Student: The starting design is a 63-residue minibinder against a DcrB-related protein from Pantoea.

Target: MNLSPHDCLFTEGMLTLPAGYQDRTVNVFTAPGQPPLNLSRDRTEEGENLSDYVTRQTALMAQHLKGWKLLSRDTAVTGNDLGQGEVVEATYLRGGKRVSQRQAVFVLPDTQVLVFTVSADGPLTDPDRDVLNNLLLSFRLHG

Starting design: MSARKLTVTIENPISEFSWLIQTLVEDALKEHGLYDREEPGSAIFAVYVDEDGNPYVELVEAR

Folding the sequences together gives this model.
Amino acid sequence: MNLSPHDCLFTEGMLTLPAGYQDRTVNVFTAPGQPPLNLSRDRTEEGENLSDYVTRQTALMAQHLKGWKLLSRDTAVTGNDLGQGEVVEATYLRGGKRVSQRQAVFVLPDTQVLVFTVSADGPLTDPDRDVLNNLLLSFRLHG
Amino acid sequence: MSARKLTVTIENPISEFSWLIQTLVEDALKEHGLYDREEPGSAIFAVYVDEDGNPYVELVEAR
Repeated sequence: MNLSPHDCLFTEGMLTLPAGYQDRTVNVFTAPGQPPLNLSRDRTEEGENLSDYVTRQTALMAQHLKGWKLLSRDTAVTGNDLGQGEVVEATYLRGGKRVSQRQAVFVLPDTQVLVFTVSADGPLTDPDRDVLNNLLLSFRLHG
Repeated sequence: MSARKLTVTIENPISEFSWLIQTLVEDALKEHGLYDREEPGSAIFAVYVDEDGNPYVELVEAR
């Protein structure tokens, strides 16, 4: 294991990059017997609000993913520094099997977007949704 | 016990396809067996666009 001797990667929160640097990473978190979790980063376009962003991204998903089907789109409220967001559930076909995603999306200052995803082979279960929801509730802005 | 973390780097990102690229990377991670890792690691995926305008990803490196 090659962790920094003095870091707890998950407890440090978000990194603050110097001006002009872009975070180009997607974090994937796994645990035995648990669904995978992802954190991805994006930015809204000029004049784009959260609803516009979600509409744009889901349209691209529908256009490019085989068998993509929207199941639900709702408001997400965590009561923490993430504020109000949206949550989307959808399915698509991978190799003839239906995969499910639940994606929670939040806009932060400076046009920043955070997307948290849980995925399942087959239908999402309530425990799968709880794993994502608990992750969202744990979010805190750095200092 | 720490959570297992895989850091994925996207080469040649196309910002307008953010959700799609993330989904394609997730599919590729599963295809390559990288979800079964017991230790932290990293992977690099490059994004390409085919002749029909559809993005796809390829695994460049995994450690």

How does it sit?

Tutor: Its first strand pairs with the target's backbone at V26, V28 and T30. Its helix lies across the target's sheet, placing binder W19 among target Y53, M61 and V115, and binder D27 against target R94. These structures and every effect on binding are computational predictions, not measurements. Each design is compared with the template, meaning the best design so far.

Student: Can you tell me how binding shifts, if at all, with Y35L?

Tutor: It is predicted to shift upward, so this becomes the template. The loop tyrosine rests on target V28 and P36, whereas leucine only grazes those and T30. Binder E26 gains contact with target P36, so the smaller residue may let the helix settle closer.

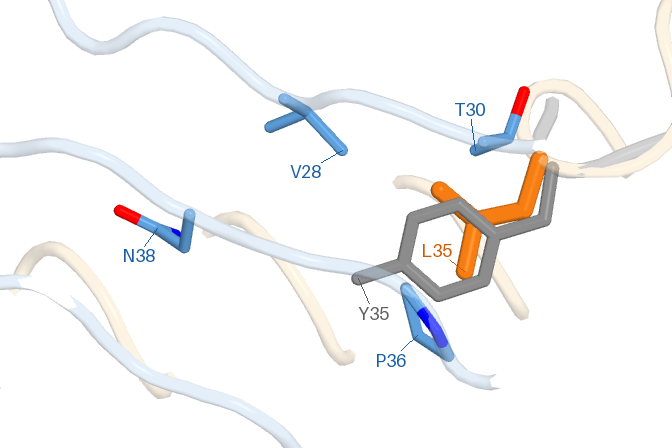
Y35L near target V28, T30 and P36, with the old side chain gray, the new one orange and target residues blue. Here and below, any dashes link polar atoms that lie close in one sampled model; a bond that most other predictions lack is treated as absent in the text.

Student: Does Q22V do anything to binding?

Tutor: Yes, it strengthens predicted binding and is kept. On the helix, glutamine hydrogen-bonds to target S40. Valine gives up that bond but lies against both S40 and V26, suggesting that a compact nonpolar group suits this patch of sheet.

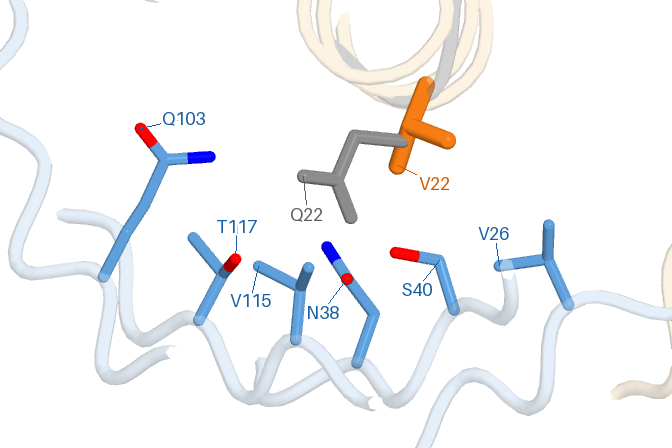
Q22V near target V26, N38 and S40.

Student: Does the T7V design bind less well than the template?

Tutor: No, about as well in the prediction, and the template stays. Either side chain leans on target T25 from the first strand, so the threonine hydroxyl seems to add little.

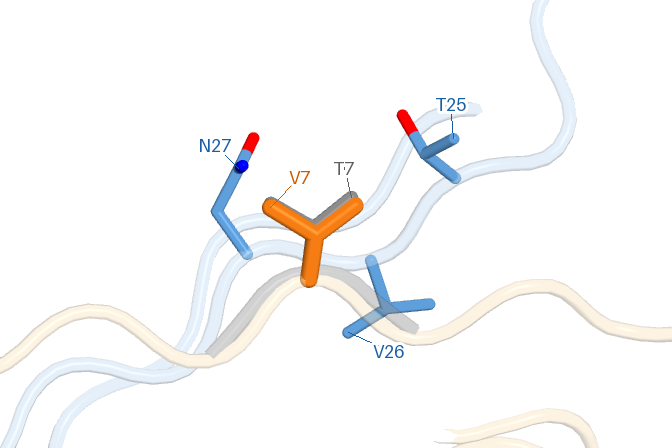
T7V beside target T25, V26 and N27.

Student: Is binding lost or retained with V22F and L35D?

Tutor: Predicted binding declines sharply, and neither is kept. Phenylalanine meets target V26 and S40 as valine does, aspartate retains only a glancing contact with target T30, and binder E26 loses its hydrogen bond to target N38. The ring may crowd the helix, or the charge may suit its nonpolar surroundings poorly; this design cannot separate the two.

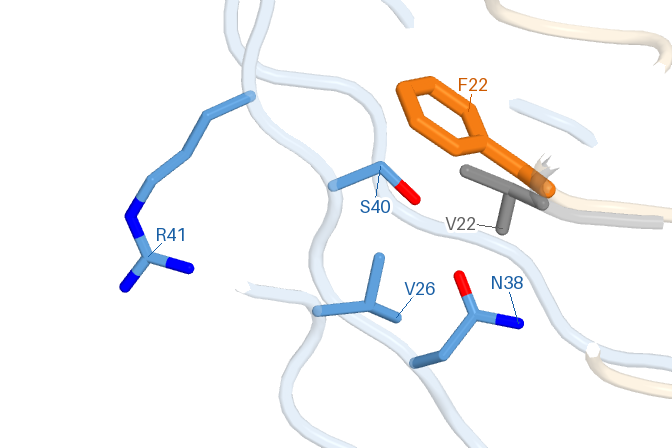
V22F near target V26, N38 and S40.

Student: Does E26T bring about stronger binding?

Tutor: No, computed binding roughly matches the template, which stands. Glutamate touches target P36 and hydrogen-bonds to N38 and S119, while threonine hardly reaches N38. Those bonds may do little more than repay the cost of taking a charge out of water.

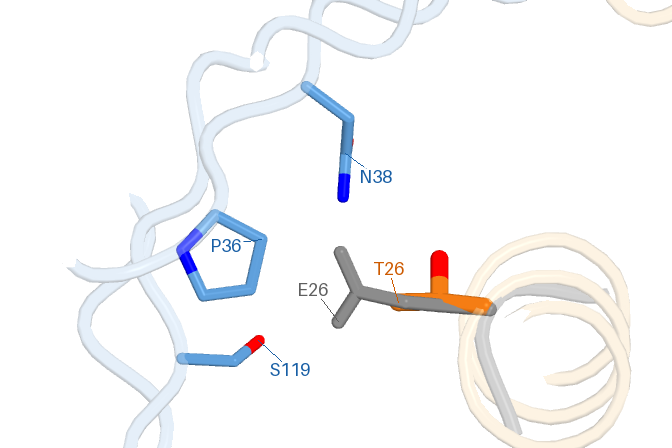
E26T near target P36, N38 and S119.

Student: How does binding shift, if at all, with R4K?

Tutor: It isn't predicted to shift, so R4 stays. Lysine loses the contact with target P32 but keeps the backbone hydrogen bond to T30, which needs no particular side chain.

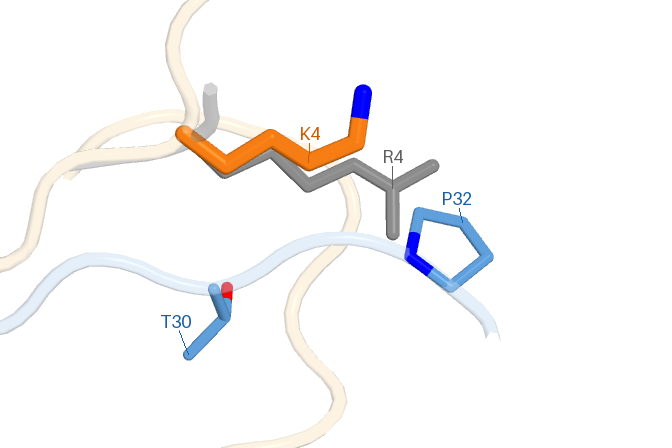
R4K beside target T30 and P32.

Student: Does K5V affect binding at all?

Tutor: Not really, it is modelled as neutral and isn't kept. Lysine hydrogen-bonds to target T11 and lies along F29, while valine merely brushes V28. Valine's liking for strands might offset those losses.

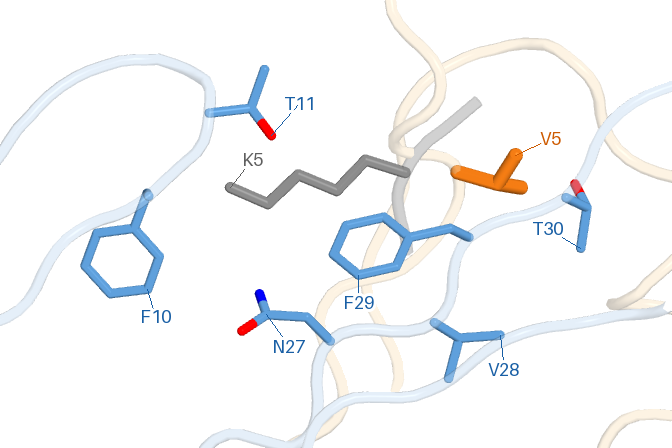
K5V near target T11, V28 and F29.

Student: Does the design with E11I and L20V bind less well?

Tutor: No, it is predicted to bind better, and both enter the template. Binder position 11 has no lasting target contact either way. At helix position 20, leucine touches target M61, H64 and L65, while valine touches L60, M61 and H64. Binder T7 also loses contact with target T25. Valine may fit the target's helix better, or isoleucine may steady the binder's strand, but neither is tested alone.

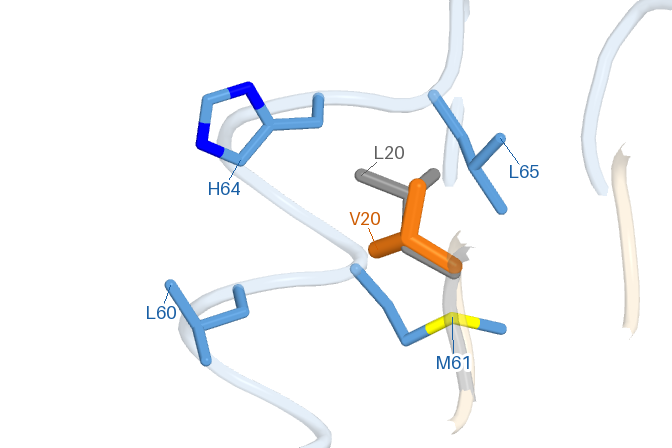
L20V near target L60, M61, H64 and L65.

Student: Is binding lost with G53K?

Tutor: No, it is preserved in the prediction, and the template is unchanged. Glycine and lysine both only skim target H64, so the added side chain appears to find no partner.

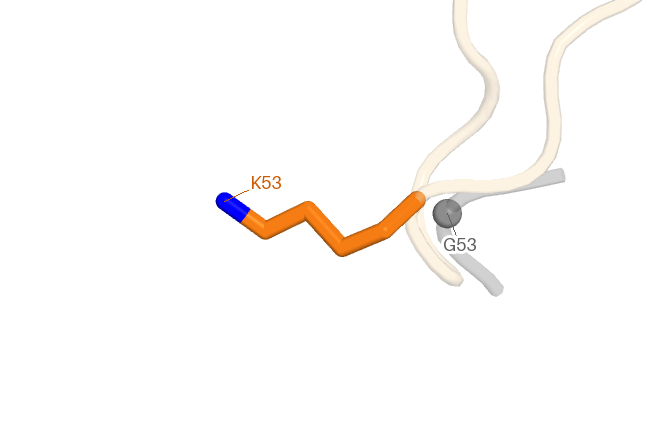
G53K, with no target residue close enough to be drawn.

Student: Do L24I, K30M and R37G together bring stronger binding?

Tutor: No, expected binding is about level, and none is kept. Isoleucine draws back from target L65. Methionine rests on target R94, removing both lysine's repulsion with it and the salt bridge to D121. Binder position 37 has no steady contact either way, while binder R4 and K5 lose their links to target P32 and T11, respectively. Gains and losses may cancel.

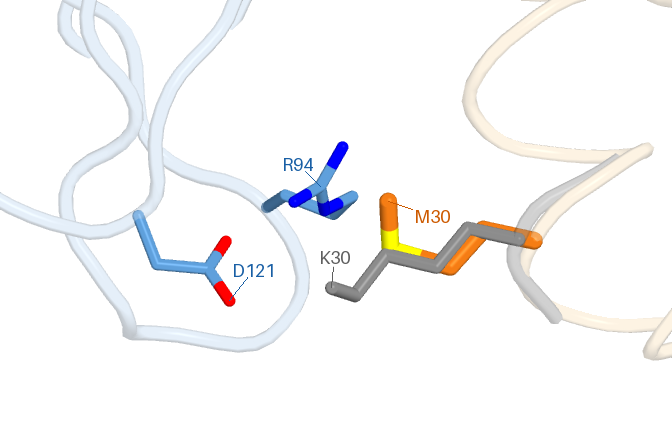
K30M near target R94 and D121.

Student: Which way does binding move, if at all, with L6Y and W19S?

Tutor: It moves far downward in the prediction, so both are dropped. Tyrosine keeps the backbone bond to target V28 and adds side-chain contact there. Tryptophan hydrogen-bonds to target Y53 and fills a pocket also lined by Q57, T58, M61, Q103, V105 and V115. Serine hydrogen-bonds to Q57 but otherwise reaches only M61. The emptied pocket is the likelier cause, though L6Y could contribute.

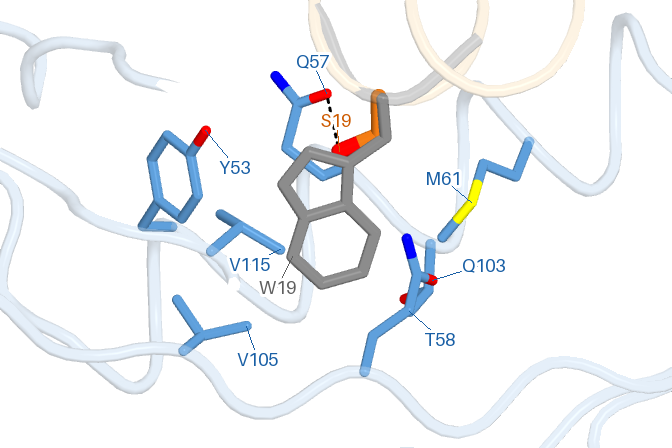
W19S among target Y53, Q57, M61 and V115.

Student: Do S2E, K5E and K30R do anything to binding?

Tutor: Yes, they strengthen modelled binding, and all three join the template. Binder position 2 still just grazes target residues 30 to 32. Binder E5 stays on target F29 and hydrogen-bonds to N27 in place of T11. Binder R30 loses the salt bridge to target D121 and lies against R94 despite their like charges. The new bond may reinforce the strand pairing, but no single substitution can take the credit.

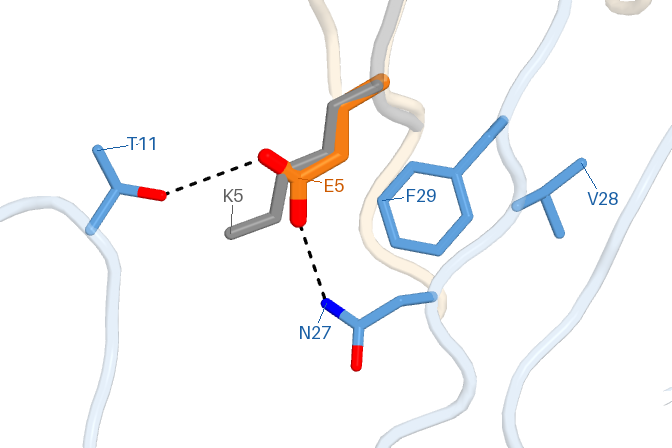
K5E near target T11, N27 and F29.

Student: Does the V47A design bind less well than this template?

Tutor: No, it is expected to bind about as well, and V47 remains. Neither residue makes a stable target contact from this spot on the binder's second strand.

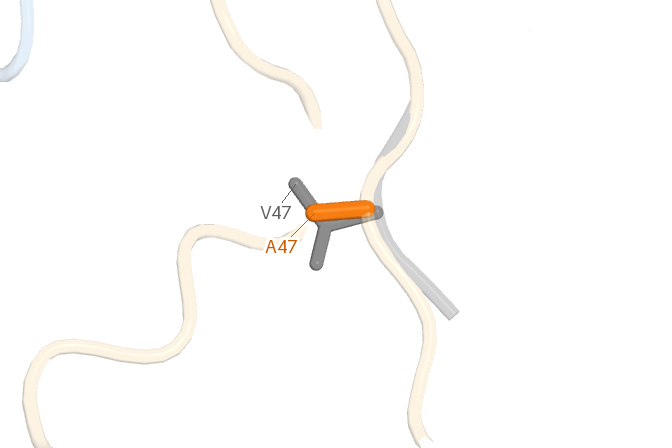
V47A, with no target residue near enough to show.

Student: Is binding lost or preserved with W19I?

Tutor: Predicted binding declines, so tryptophan stays. Isoleucine keeps the backbone bond to target Q57 and touches Q57, M61 and V115, but no longer reaches Y53, T58, Q103 or V105. Being hydrophobic is apparently not enough for this pocket.

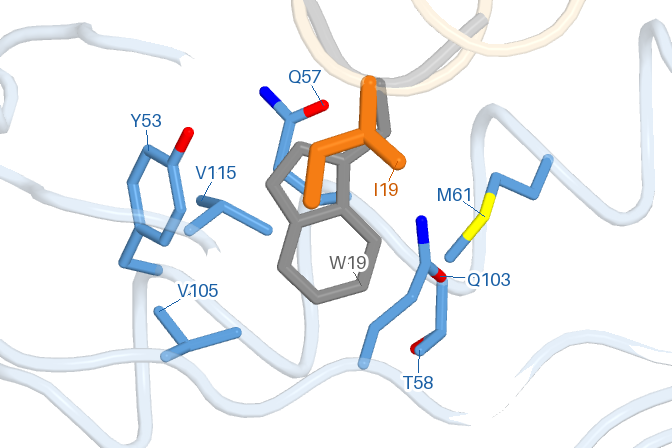
W19I among target Y53, M61, V105 and V115.

Student: Do I14D and S15E produce stronger binding?

Tutor: No, computed binding is much the same, and neither is adopted. Binder position 14 has no steady contact before or after. Next to it in the loop, serine lightly touches target R24, D42 and Q57, while glutamate forms a salt bridge with R24.

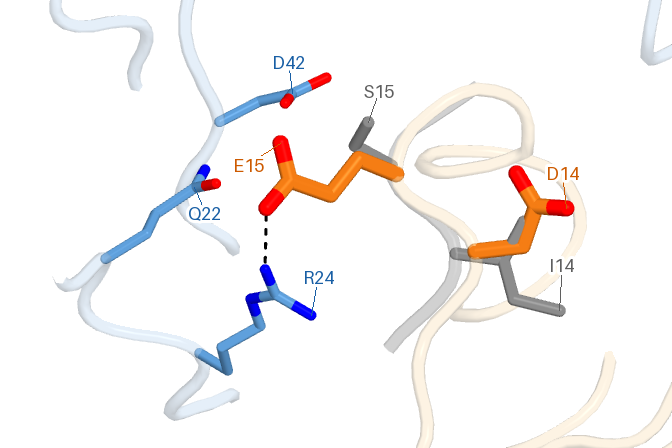
S15E and I14D near target Q22, R24 and D42.

Student: How does binding shift, if at all, with S15E alone?

Tutor: No real shift is predicted, and the template holds. Glutamate again pairs with target R24 and also lies against it, so I14D is unlikely to be masking a gain. Competition from water may make this salt bridge worth little.

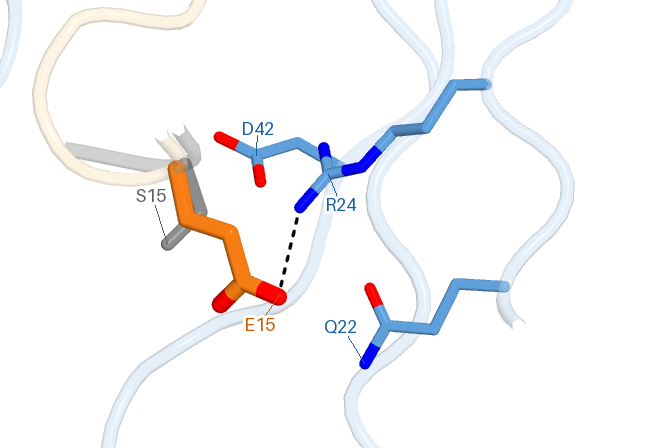
S15E near target Q22, R24 and D42.

Student: Does combining S15E, D27N and P40D do anything?

Tutor: Not really, the prediction is neutral and none carries forward. The bridge to target R24 returns. Asparagine keeps aspartate's hydrogen bond to target Y92 and its contact with R94, but loses the salt bridge and the close fit against Y92. Binder position 40 stays out of steady contact, and binder M1 gains contact with target P32. The charge on binder D27 seems dispensable, at least in this combination.

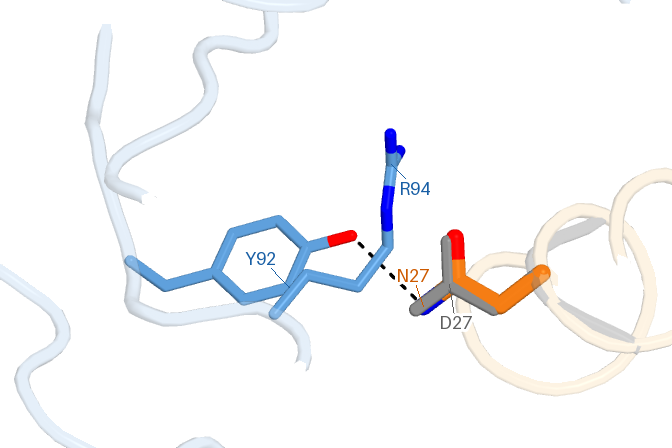
D27N beside target Y92 and R94.

Student: Does the design with W19F, V20I and L24M bind less well?

Tutor: Yes, less well by prediction, so the template stays. Phenylalanine reaches most of the pocket but loses target T58 and the hydrogen bond to Y53. Isoleucine keeps valine's partners, and methionine loses a faint contact with target L65. Binder S18 gains a backbone bond to target Q57, while binder V22 slips off target V26. A poorer pocket fit would agree with the other tryptophan replacements, though the accompanying substitutions may matter too.

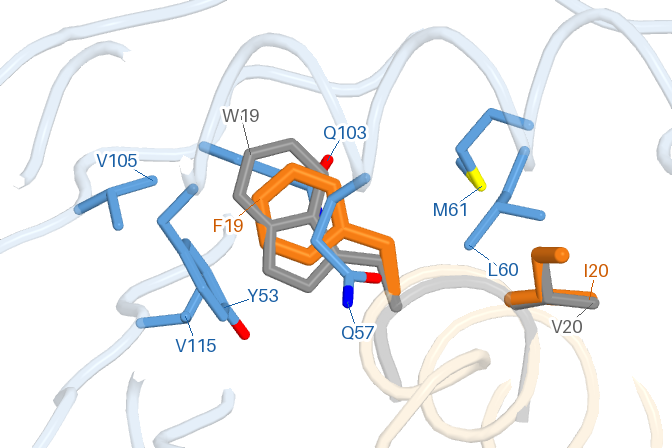
W19F and V20I among target Y53, Q57, L60 and M61.

Student: Which design is best overall?

Tutor: The one carrying S2E, K5E, E11I, L20V, Q22V, K30R and Y35L. It is predicted to bind far better than the start, and its interface is modelled with confidence.

Final design: MEARELTVTIINPISEFSWVIVTLVEDALREHGLLDREEPGSAIFAVYVDEDGNPYVELVEAR

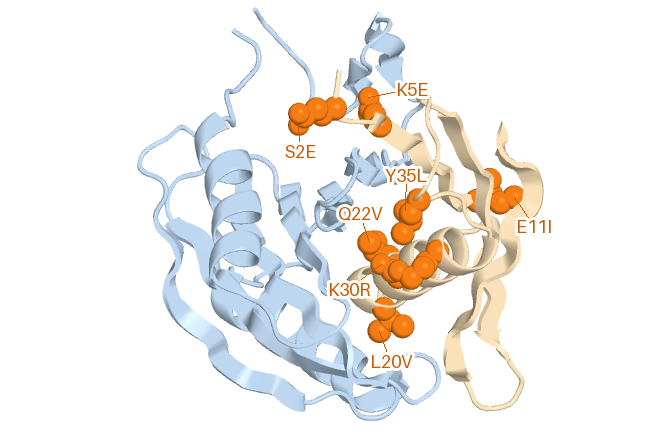
The final complex, with the target pale blue, the binder pale orange and side chains that differ from the start as orange spheres.

Student: What does this target want from a binder?

Tutor: The predictions favor a paired strand and a helix anchored by tryptophan. Binder positions 4, 6 and 8 supply the backbone bonds, and nearby side chains tolerate some change. W19 fills the pocket between the target's helix and sheet and hydrogen-bonds to target Y53.

Elsewhere they favor modest nonpolar side chains: valine at binder position 22 and leucine at 35, each supported by a single substitution. Binder V20, E5 and R30 belong to improved designs, but only alongside other changes. Polar residues at binder positions 18, 23, 26 and 27 provide hydrogen bonds, although those of E26 can go at little predicted cost.

The predictions argue against shrinking W19, and against combining a bulky ring at binder position 22 with a negative charge at 35. An extra salt bridge to target R24 brings no predicted gain, so nonpolar fit looks more useful here than added charge pairs.